Substitutions in an antibody Fv against a four-helix bundle copper-binding protein from Rikenellaceae

The target was a four-helix bundle copper-binding protein from Rikenellaceae, possibly one domain of it.

Target sequence: MIMEDNILSLLNSIYECQSACKYCFNACLEEERIDMMRRCIKRTVECAEICEHTASSLAYTGDFTHEVLSICIKACEECAAECRKHNHLHCMECAKSCSECAEACHDYMDEYRKIA

Starting Fv, numbered sequentially along each chain (H: marks heavy, L: light, and target residues have no prefix): VH: EVQLQQSGVELVRAGSSVKMSCKASGYTFTSVMTNWVKQRPGQGLEWIGYNIEYLGMITYNEKFKGKTTLTVDKSSNTAYMQLRSLTSEDSAVYFCARPDLRSPDAGKLYWGQGTTLTVSS VL: DIQMTQIPSSLSASLGDRVSISCRASQDIDGFLNWYQQKPDGTIKLLIYFASYLQSGVPSRFSGSGSGTDYSLTISNLEQEDIATYFCQQYDGLPRTFGGGTKLEIK

Here is the predicted structure of the unmutated complex.
């Protein structure tokens, strides 16, 4: 069975978000004013971990995939909102990737509800 | 050094639209984000929204959604705010504020001088 | 919306004085607070970001402090050029919101 285009597109968005979050929290650790970046570091680490789990759940058709997608949406939206507070390009790129991931997760869940 | 120049005084009729500008000058890399703020005479400041045009992201204060459109021309490094269906309540000074992400001081934020809008009946 | 309560609304002081302006948020904003100065000609500049960091080019007689819901701006050795209106602004939540302002006069 070949993976559906919508699942593949969603997984690509999740992996891009995961990568941007990992890059961002590492870049934040190199900032001179690290205390200003503290919440951003926490949000990006947590979002990256949730993205990883979400991708795994989609790939093996996990029994809790819808719950995990809901958590992923929340984590991505909160991460994007935090990153937009900081005038750094790595934060801006992370915010974009997280917003796109949350949108992709929303779209996937909307299509699933129509089928179910 | 970066300076933000906003368009000049606008006197316009109620019901019309106006488009005001915020241009950075200088040779340094300029902000890819523009905040817009409204100040009515003798009153405080209201955040209208921001455009993170580098990323194609615009967020409006809900109070101004439908009233305003934020755009940018990357080639001229100029941000724009359009106000439509003008009423006397839109008479105010409008400011833009932009960070310079390429500055050695990455937190450096610049404000324009403000554009005064007067809406006549 | 996060409400910002700023006191006092006006303040009169002498050259050389030390003054403080208070800003309280309706919820914890975790230090995401800026202070702005608006000169009588209407021009605005950033003084302090993230509650306590001084913007480059701003004199060191300006300082910010606070955490949680309670923040303050302190101006030491007041100078004539400090005649202005001062605003706090939170940027933890959307929409971004401002305090009502504090008009500072000398004498």
């Amino acid at each position: 069975m070949i993976m559906e285009d919508n699942i593949l597109s969603l997984l690509n968005s999740i992996y891009e978000c995961q990568s941007a979050c990992k890059y961002c929290f590492n870049a934040c650790l190199e900032e001179e004013r690290i205390d200003m970046m503290r919440r951003c570091i926490k949000r990006t680490v947590e979002c990256a971990e949730i993205c990883e789990h979400t991708a795994s759940s989609l790939a093996y058709t996990g029994d809790f995939t819808h719950e995990v997608l809901s958590i992923c949406i929340k984590a991505c939206e909160e991460c994007a909102a935090e990153c937009r507070k900081h005038n750094h390009l790595h934060c801006m790129e992370c915010a974009k990737s997280c917003s796109e991931c949350a949108e992709a997760c929303h779209d996937y869940m909307d299509e699933y509800r129509k089928i179910a | 050094e970066v300076q933000l120049q906003q368009s000049g005084v606008e006197l316009v009729r109620a019901g019309s639209s106006v488009k005001m500008s915020c241009k950075a000058s200088g040779y340094t890399f300029t902000s890819v984000m523009t905040n817009w703020v409204k100040q009515r005479p003798g009153q405080g400041l209201e955040w209208i929204g921001y455009n993170i045009e580098y990323l194609g992201m615009i967020t409006y204060n809900e109070k101004f959604k439908g009233k305003t459109t934020l755009t940018v021309d990357k080639s001229s490094n100029t941000a724009y705010m359009q106000l439509r269906s003008l009423t006397s309540e839109d008479s105010a000074v409008y400011f833009c504020a932009r960070p310079d992400l390429r500055s050695p001081d990455a937190g450096k934020l610049y404000w324009g001088q403000g554009t005064t809008l007067t809406v006549s009946s | 919306d996060i409400q910002m309560t700023q006191i006092p609304s006006s303040l009169s002081a002498s050259l050389g004085d030390r003054v403080s302006i208070s800003c309280r948020a309706s919820q914890d904003i975790d230090g995401f607070l800026n202070w702005y100065q608006q000169k009588p000609d209407g021009t605005i500049k950033l003084l302090i970001y993230f509650a306590s960091y001084l913007q480059s080019g701003v004199p060191s007689r300006f300082s910010g402090s606070g955490s949680g819901t309670d923040y303050s701006l302190t101006i030491s050795n007041l100078e004539q050029e400090d005649i202005a209106t001062y605003f706090c602004q939170q940027y933890d939540g959307l929409p971004r919101t401002f305090g009502g302002g504090t008009k500072l006069e000398i004498k």

All structures and effects described here were computed from models of the binding interface, and none was measured.

H:M33→Q + L:D92→Y + L:R96→W was predicted to be detrimental to binding relative to the starting design, the first reference. In CDR-L3, tyrosine gave up the salt bridges of L:D92 to R39 and K85, keeping the backbone hydrogen bond to K85. L:W96 had no steady contact, H:Q33 remained marginal, and H:I52 left R84. No single substitution could be blamed.

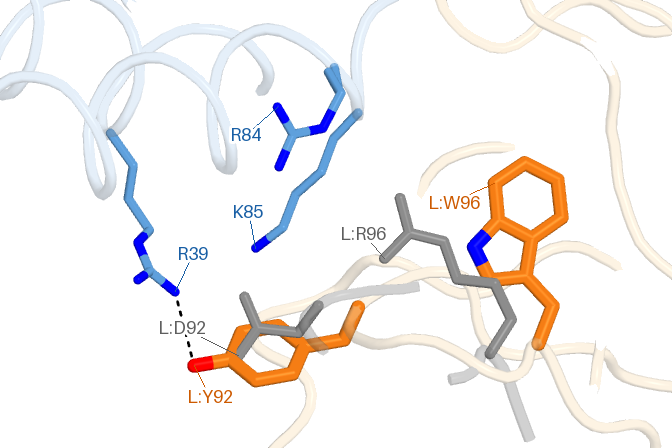
L:D92→Y and L:R96→W near R39, R84 and K85, with old side chains gray, new ones orange and target residues blue. Throughout, dashed lines are the polar contacts of just the one model drawn; a bond that most other predictions lack is treated as absent in the text.

H:M33→R + H:Y54→E + H:P99→I was evaluated next, and the prediction was strongly unfavorable. H:Y54 had hydrogen-bonded to E93 and H:P99 had rested on N87, but the mutant could not be placed reliably. Glutamate might have repelled E93, though no contacts were available to show it.

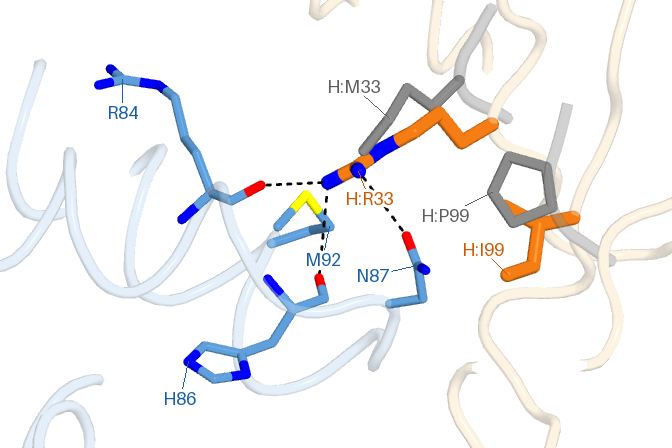
H:M33→R and H:P99→I with R84, H86, N87 and M92.

Carrying H:P99→H + L:Y91→S + L:D92→Y, the modelled complex appeared more stable than the reference. In CDR-H3, histidine kept the packing on N87 and added a hydrogen bond to its backbone, which proline cannot donate. L:S91 only grazed K85, while L:Y92 took up packing there at the expense of the salt bridges. H:S31 reached L89 and H:L55 gained a backbone hydrogen bond to K96, though H:Y54 lost its bond to E93. The salt bridges at L:92 thus seemed dispensable, and this mutant became the reference.

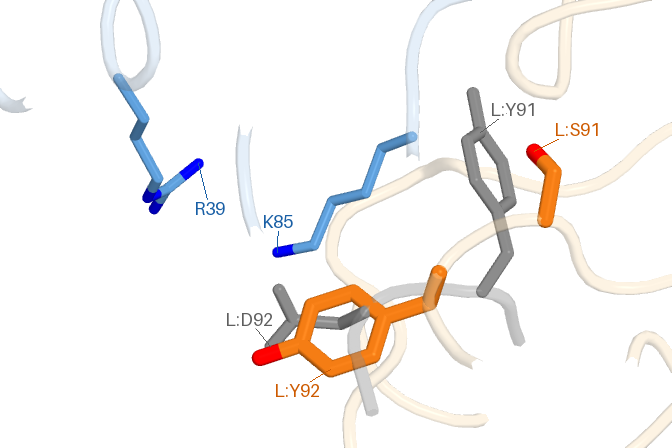
L:D92→Y and L:Y91→S with R39 and K85.

H:Y54→K + H:A106→P was predicted to benefit binding. In CDR-H3, where alanine no longer had a steady contact, proline lay against H88 and hydrogen-bonded to N87 through its backbone, perhaps by stiffening the loop. H:K54 packed on L89 as tyrosine had, H:L55 joined it, and H:D105 was no longer close to the like-charged E32. Both substitutions were carried into the new reference.

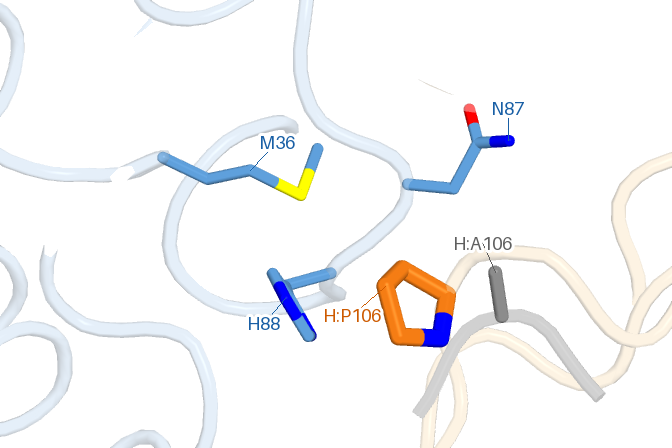
H:A106→P with M36, N87 and H88.

For H:R102→L + L:F50→Y, the computed call was neutral, and the reference stayed. Leucine packed on L89 as arginine had, and tyrosine on M36 as phenylalanine had. Neither the lost charge nor the added hydroxyl seemed to matter.

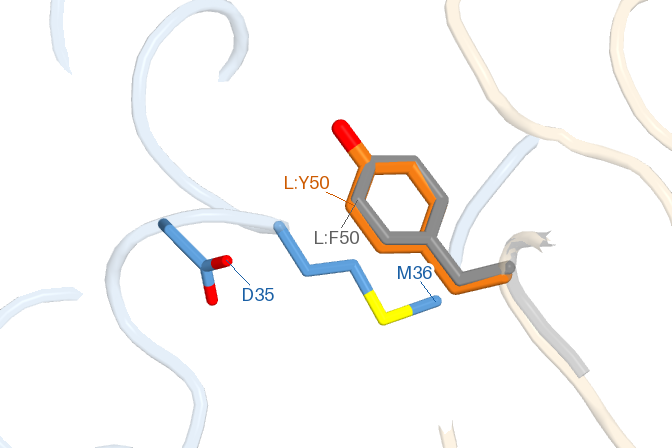
L:F50→Y with D35 and M36.

With H:S31→A + H:M33→Q + H:R102→L, the modelled complex appeared as stable as the reference, which was kept. H:A31 and H:L102 preserved the packing on L89. In CDR-H1, glutamine only brushed the M92 that methionine had packed against, at no evident cost.

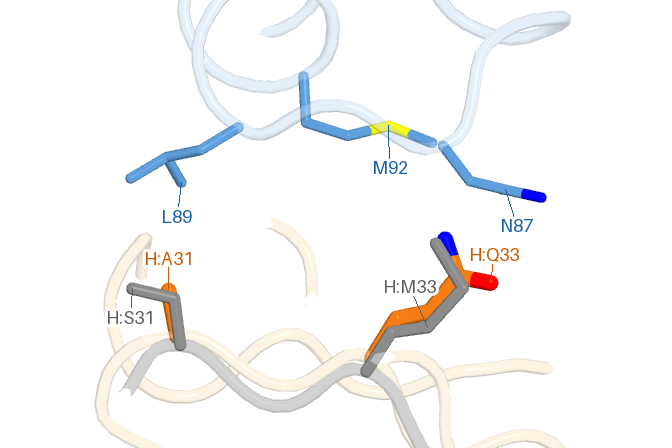
H:M33→Q and H:S31→A with N87, L89 and M92.

L:F50→L + L:Y53→P was expected to weaken binding, and was dropped. In CDR-L2, leucine still covered M36, but proline lost the tyrosine's hydrogen bond to D35 and most of its contact with R33. Neighbouring L:Y49 also lost its hold on R33 and M36, suggesting that the whole patch had been disturbed.

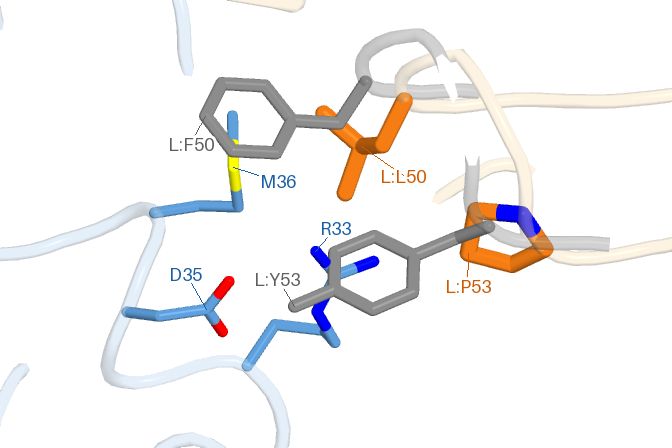
L:Y53→P and L:F50→L with R33, D35 and M36.

The prediction for H:Y50→P + H:K54→R was neutral, leaving the reference unchanged. H:Y50 had been peripheral, and proline made no steady contact. Arginine formed a salt bridge with E93, but H:54 and H:55 both stopped packing on L89, which may have offset the gain.

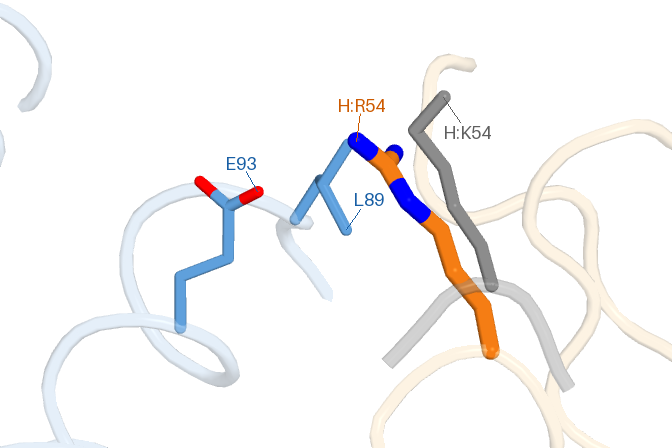
H:K54→R with L89 and E93.

Carrying H:L55→Y + L:Y49→S, the modelled complex appeared far less stable, and the mutant was discarded. In CDR-H2, the bulkier tyrosine lost the leucine's contact with M92 and its backbone bond to K96. At framework position L:49, serine was presumably too short to bond to R33 or cover M36, and L:Y53 lost its bond to D35.

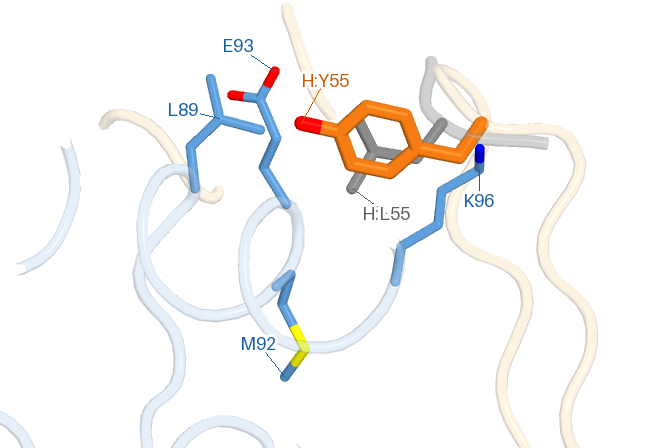
H:L55→Y with L89, M92, E93 and K96.

H:L55→Q + H:M57→L + L:Y49→M was predicted to be highly detrimental, and was not kept. Glutamine hydrogen-bonded to E93 but abandoned the nonpolar L89 and M92, while H:L57 lost methionine's contact with K96. L:M49 merely grazed M36, and the bonds from L:49 to R33 and L:53 to D35 were again missing. As before, either chain could have caused the damage.

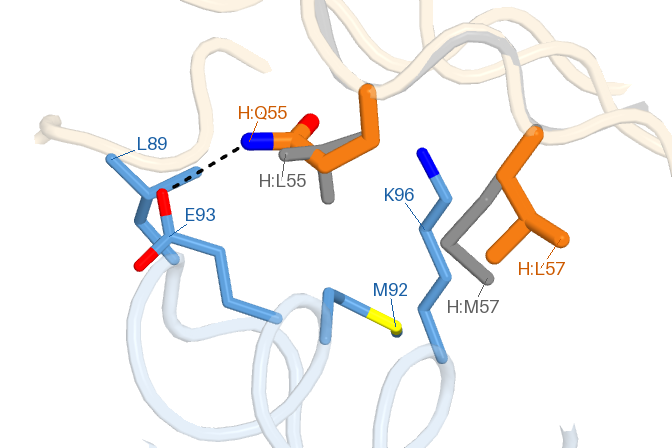
H:L55→Q and H:M57→L with L89, M92, E93 and K96.

For H:M33→Q + L:R96→W, the computed call was unfavorable, and the reference stood. Glutamine again loosened the contact with M92, and tryptophan lost the hydrogen bond from L:R96 to the R84 backbone. Since H:M33→Q had been tolerated in an earlier neutral mutant, L:R96→W was the likelier cause.

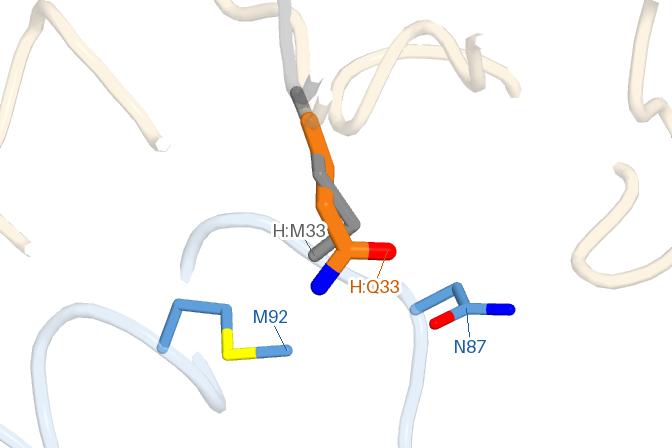
H:M33→Q with N87 and M92.

With L:Y53→L + L:S91→K, the modelled complex appeared less stable than the reference, and neither substitution was retained. Leucine packed on R33 but had no hydroxyl for D35. Lysine reached N87 with a new hydrogen bond, while H:P106 lost its contacts with N87 and H88, possibly through crowding.

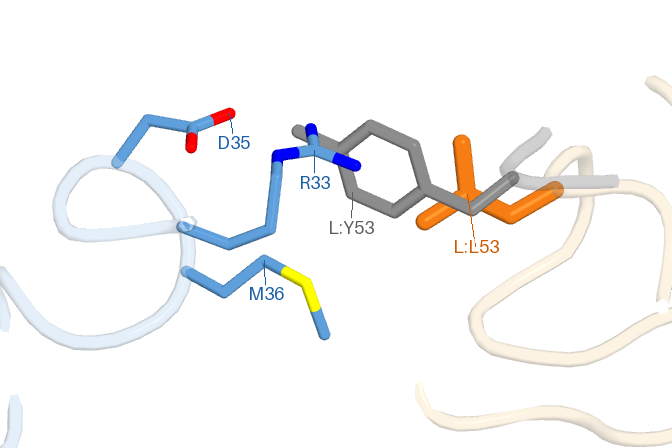
L:Y53→L with R33, D35 and M36.

H:L55→I + L:L94→Y was predicted to be neutral for binding, so the reference remained. Isoleucine left L89 but kept M92, E93 and the backbone bond to K96. In CDR-L3, tyrosine turned a glancing contact with R84 into packing and a hydrogen bond to its backbone. Losses elsewhere, including the H:P106 bond to N87, may have balanced this.

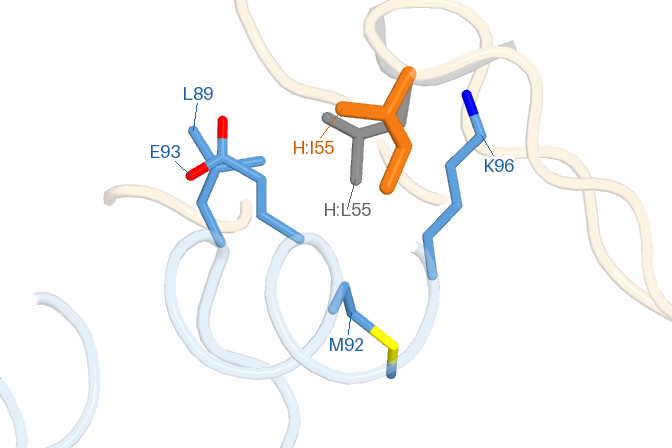
H:L55→I with L89, M92, E93 and K96.

The prediction for L:Y49→W + L:S91→T + L:Y92→Q was unfavorable, and the mutant was set aside. Tryptophan packed on R33 and M36 but lacked the hydrogen bond to R33, hinting that an aromatic ring alone was insufficient. L:T91 stayed marginal, L:Q92 added a hydrogen bond to K85, and H:P106 lost its bond to N87.

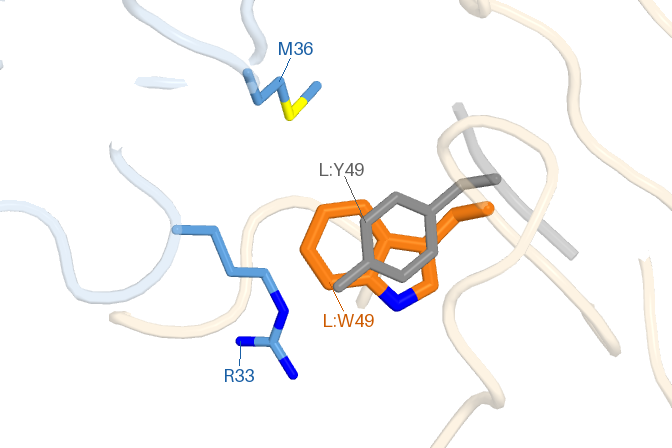
L:Y49→W with R33 and M36.

Carrying L:F32→Y + L:F50→D, the modelled complex appeared less stable, and the reference was retained. In CDR-L1, tyrosine kept the packing on K85 and H86 and added hydrogen bonds to E82 and H86. Aspartate still touched M36, but placing a charge against methionine and near D35 plausibly cost more than those bonds returned.

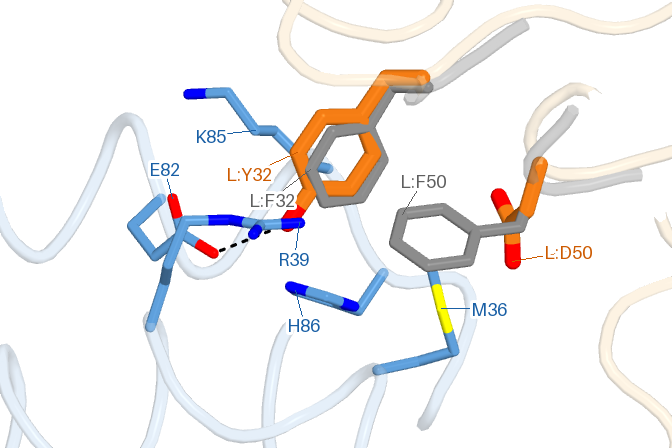
L:F32→Y and L:F50→D with M36, R39, E82, K85 and H86.

H:R102→Q + L:S91→E was expected to be neutral for binding, and was not adopted. Glutamine packed on L89 just as arginine had. Glutamate hydrogen-bonded to N87, but H:P106 lost its own bond there and H:H99 switched from the N87 backbone to its side chain, apparently an even exchange.

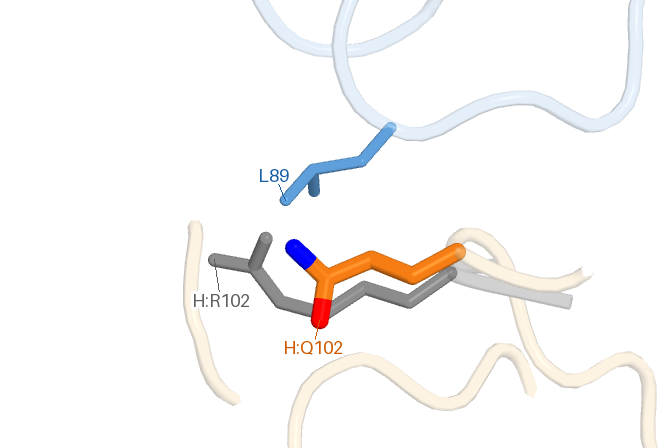
H:R102→Q with L89.

The best design was therefore the fourth mutant, carrying H:Y54→K + H:P99→H + H:A106→P + L:Y91→S + L:D92→Y. It was predicted to bind far better than the start, with moderate confidence in the modelled interface.

Final Fv: VH: EVQLQQSGVELVRAGSSVKMSCKASGYTFTSVMTNWVKQRPGQGLEWIGYNIEKLGMITYNEKFKGKTTLTVDKSSNTAYMQLRSLTSEDSAVYFCARHDLRSPDPGKLYWGQGTTLTVSS VL: DIQMTQIPSSLSASLGDRVSISCRASQDIDGFLNWYQQKPDGTIKLLIYFASYLQSGVPSRFSGSGSGTDYSLTISNLEQEDIATYFCQQSYGLPRTFGGGTKLEIK

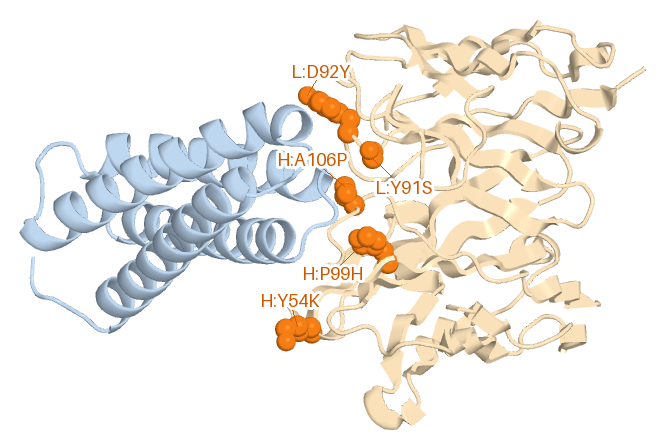
The final complex, with the target pale blue, the binder pale orange and side chains that differ from the start as orange spheres.

The predictions favored a heavy chain fitted closely to the target's N87–H88 loop and the helix after it: histidine at H:99 to bond to the N87 backbone, proline at H:106 against H88, and aliphatic side chains at H:101 and H:55 to cover L89 and M92. Isoleucine was tolerated at H:55, whereas tyrosine and glutamine appeared only in much poorer mutants. H:31, H:54 and H:102 accepted some variation.

On the light chain, the predictions favored tyrosines at L:49 and L:53 to hydrogen-bond to R33 and D35, and every mutant replacing either fared worse. They also favored an uncharged aromatic at L:50 over M36, aromatics at L:32 and L:92 against K85, and arginine at L:96 for the R84 backbone. L:D30 supplied a salt bridge to R39 but was never varied. The changes to avoid were losing those tyrosine hydroxyls, putting charge against M36, and trading nonpolar packing for new polar contacts. Because substitutions always came in groups, these preferences remained inferences.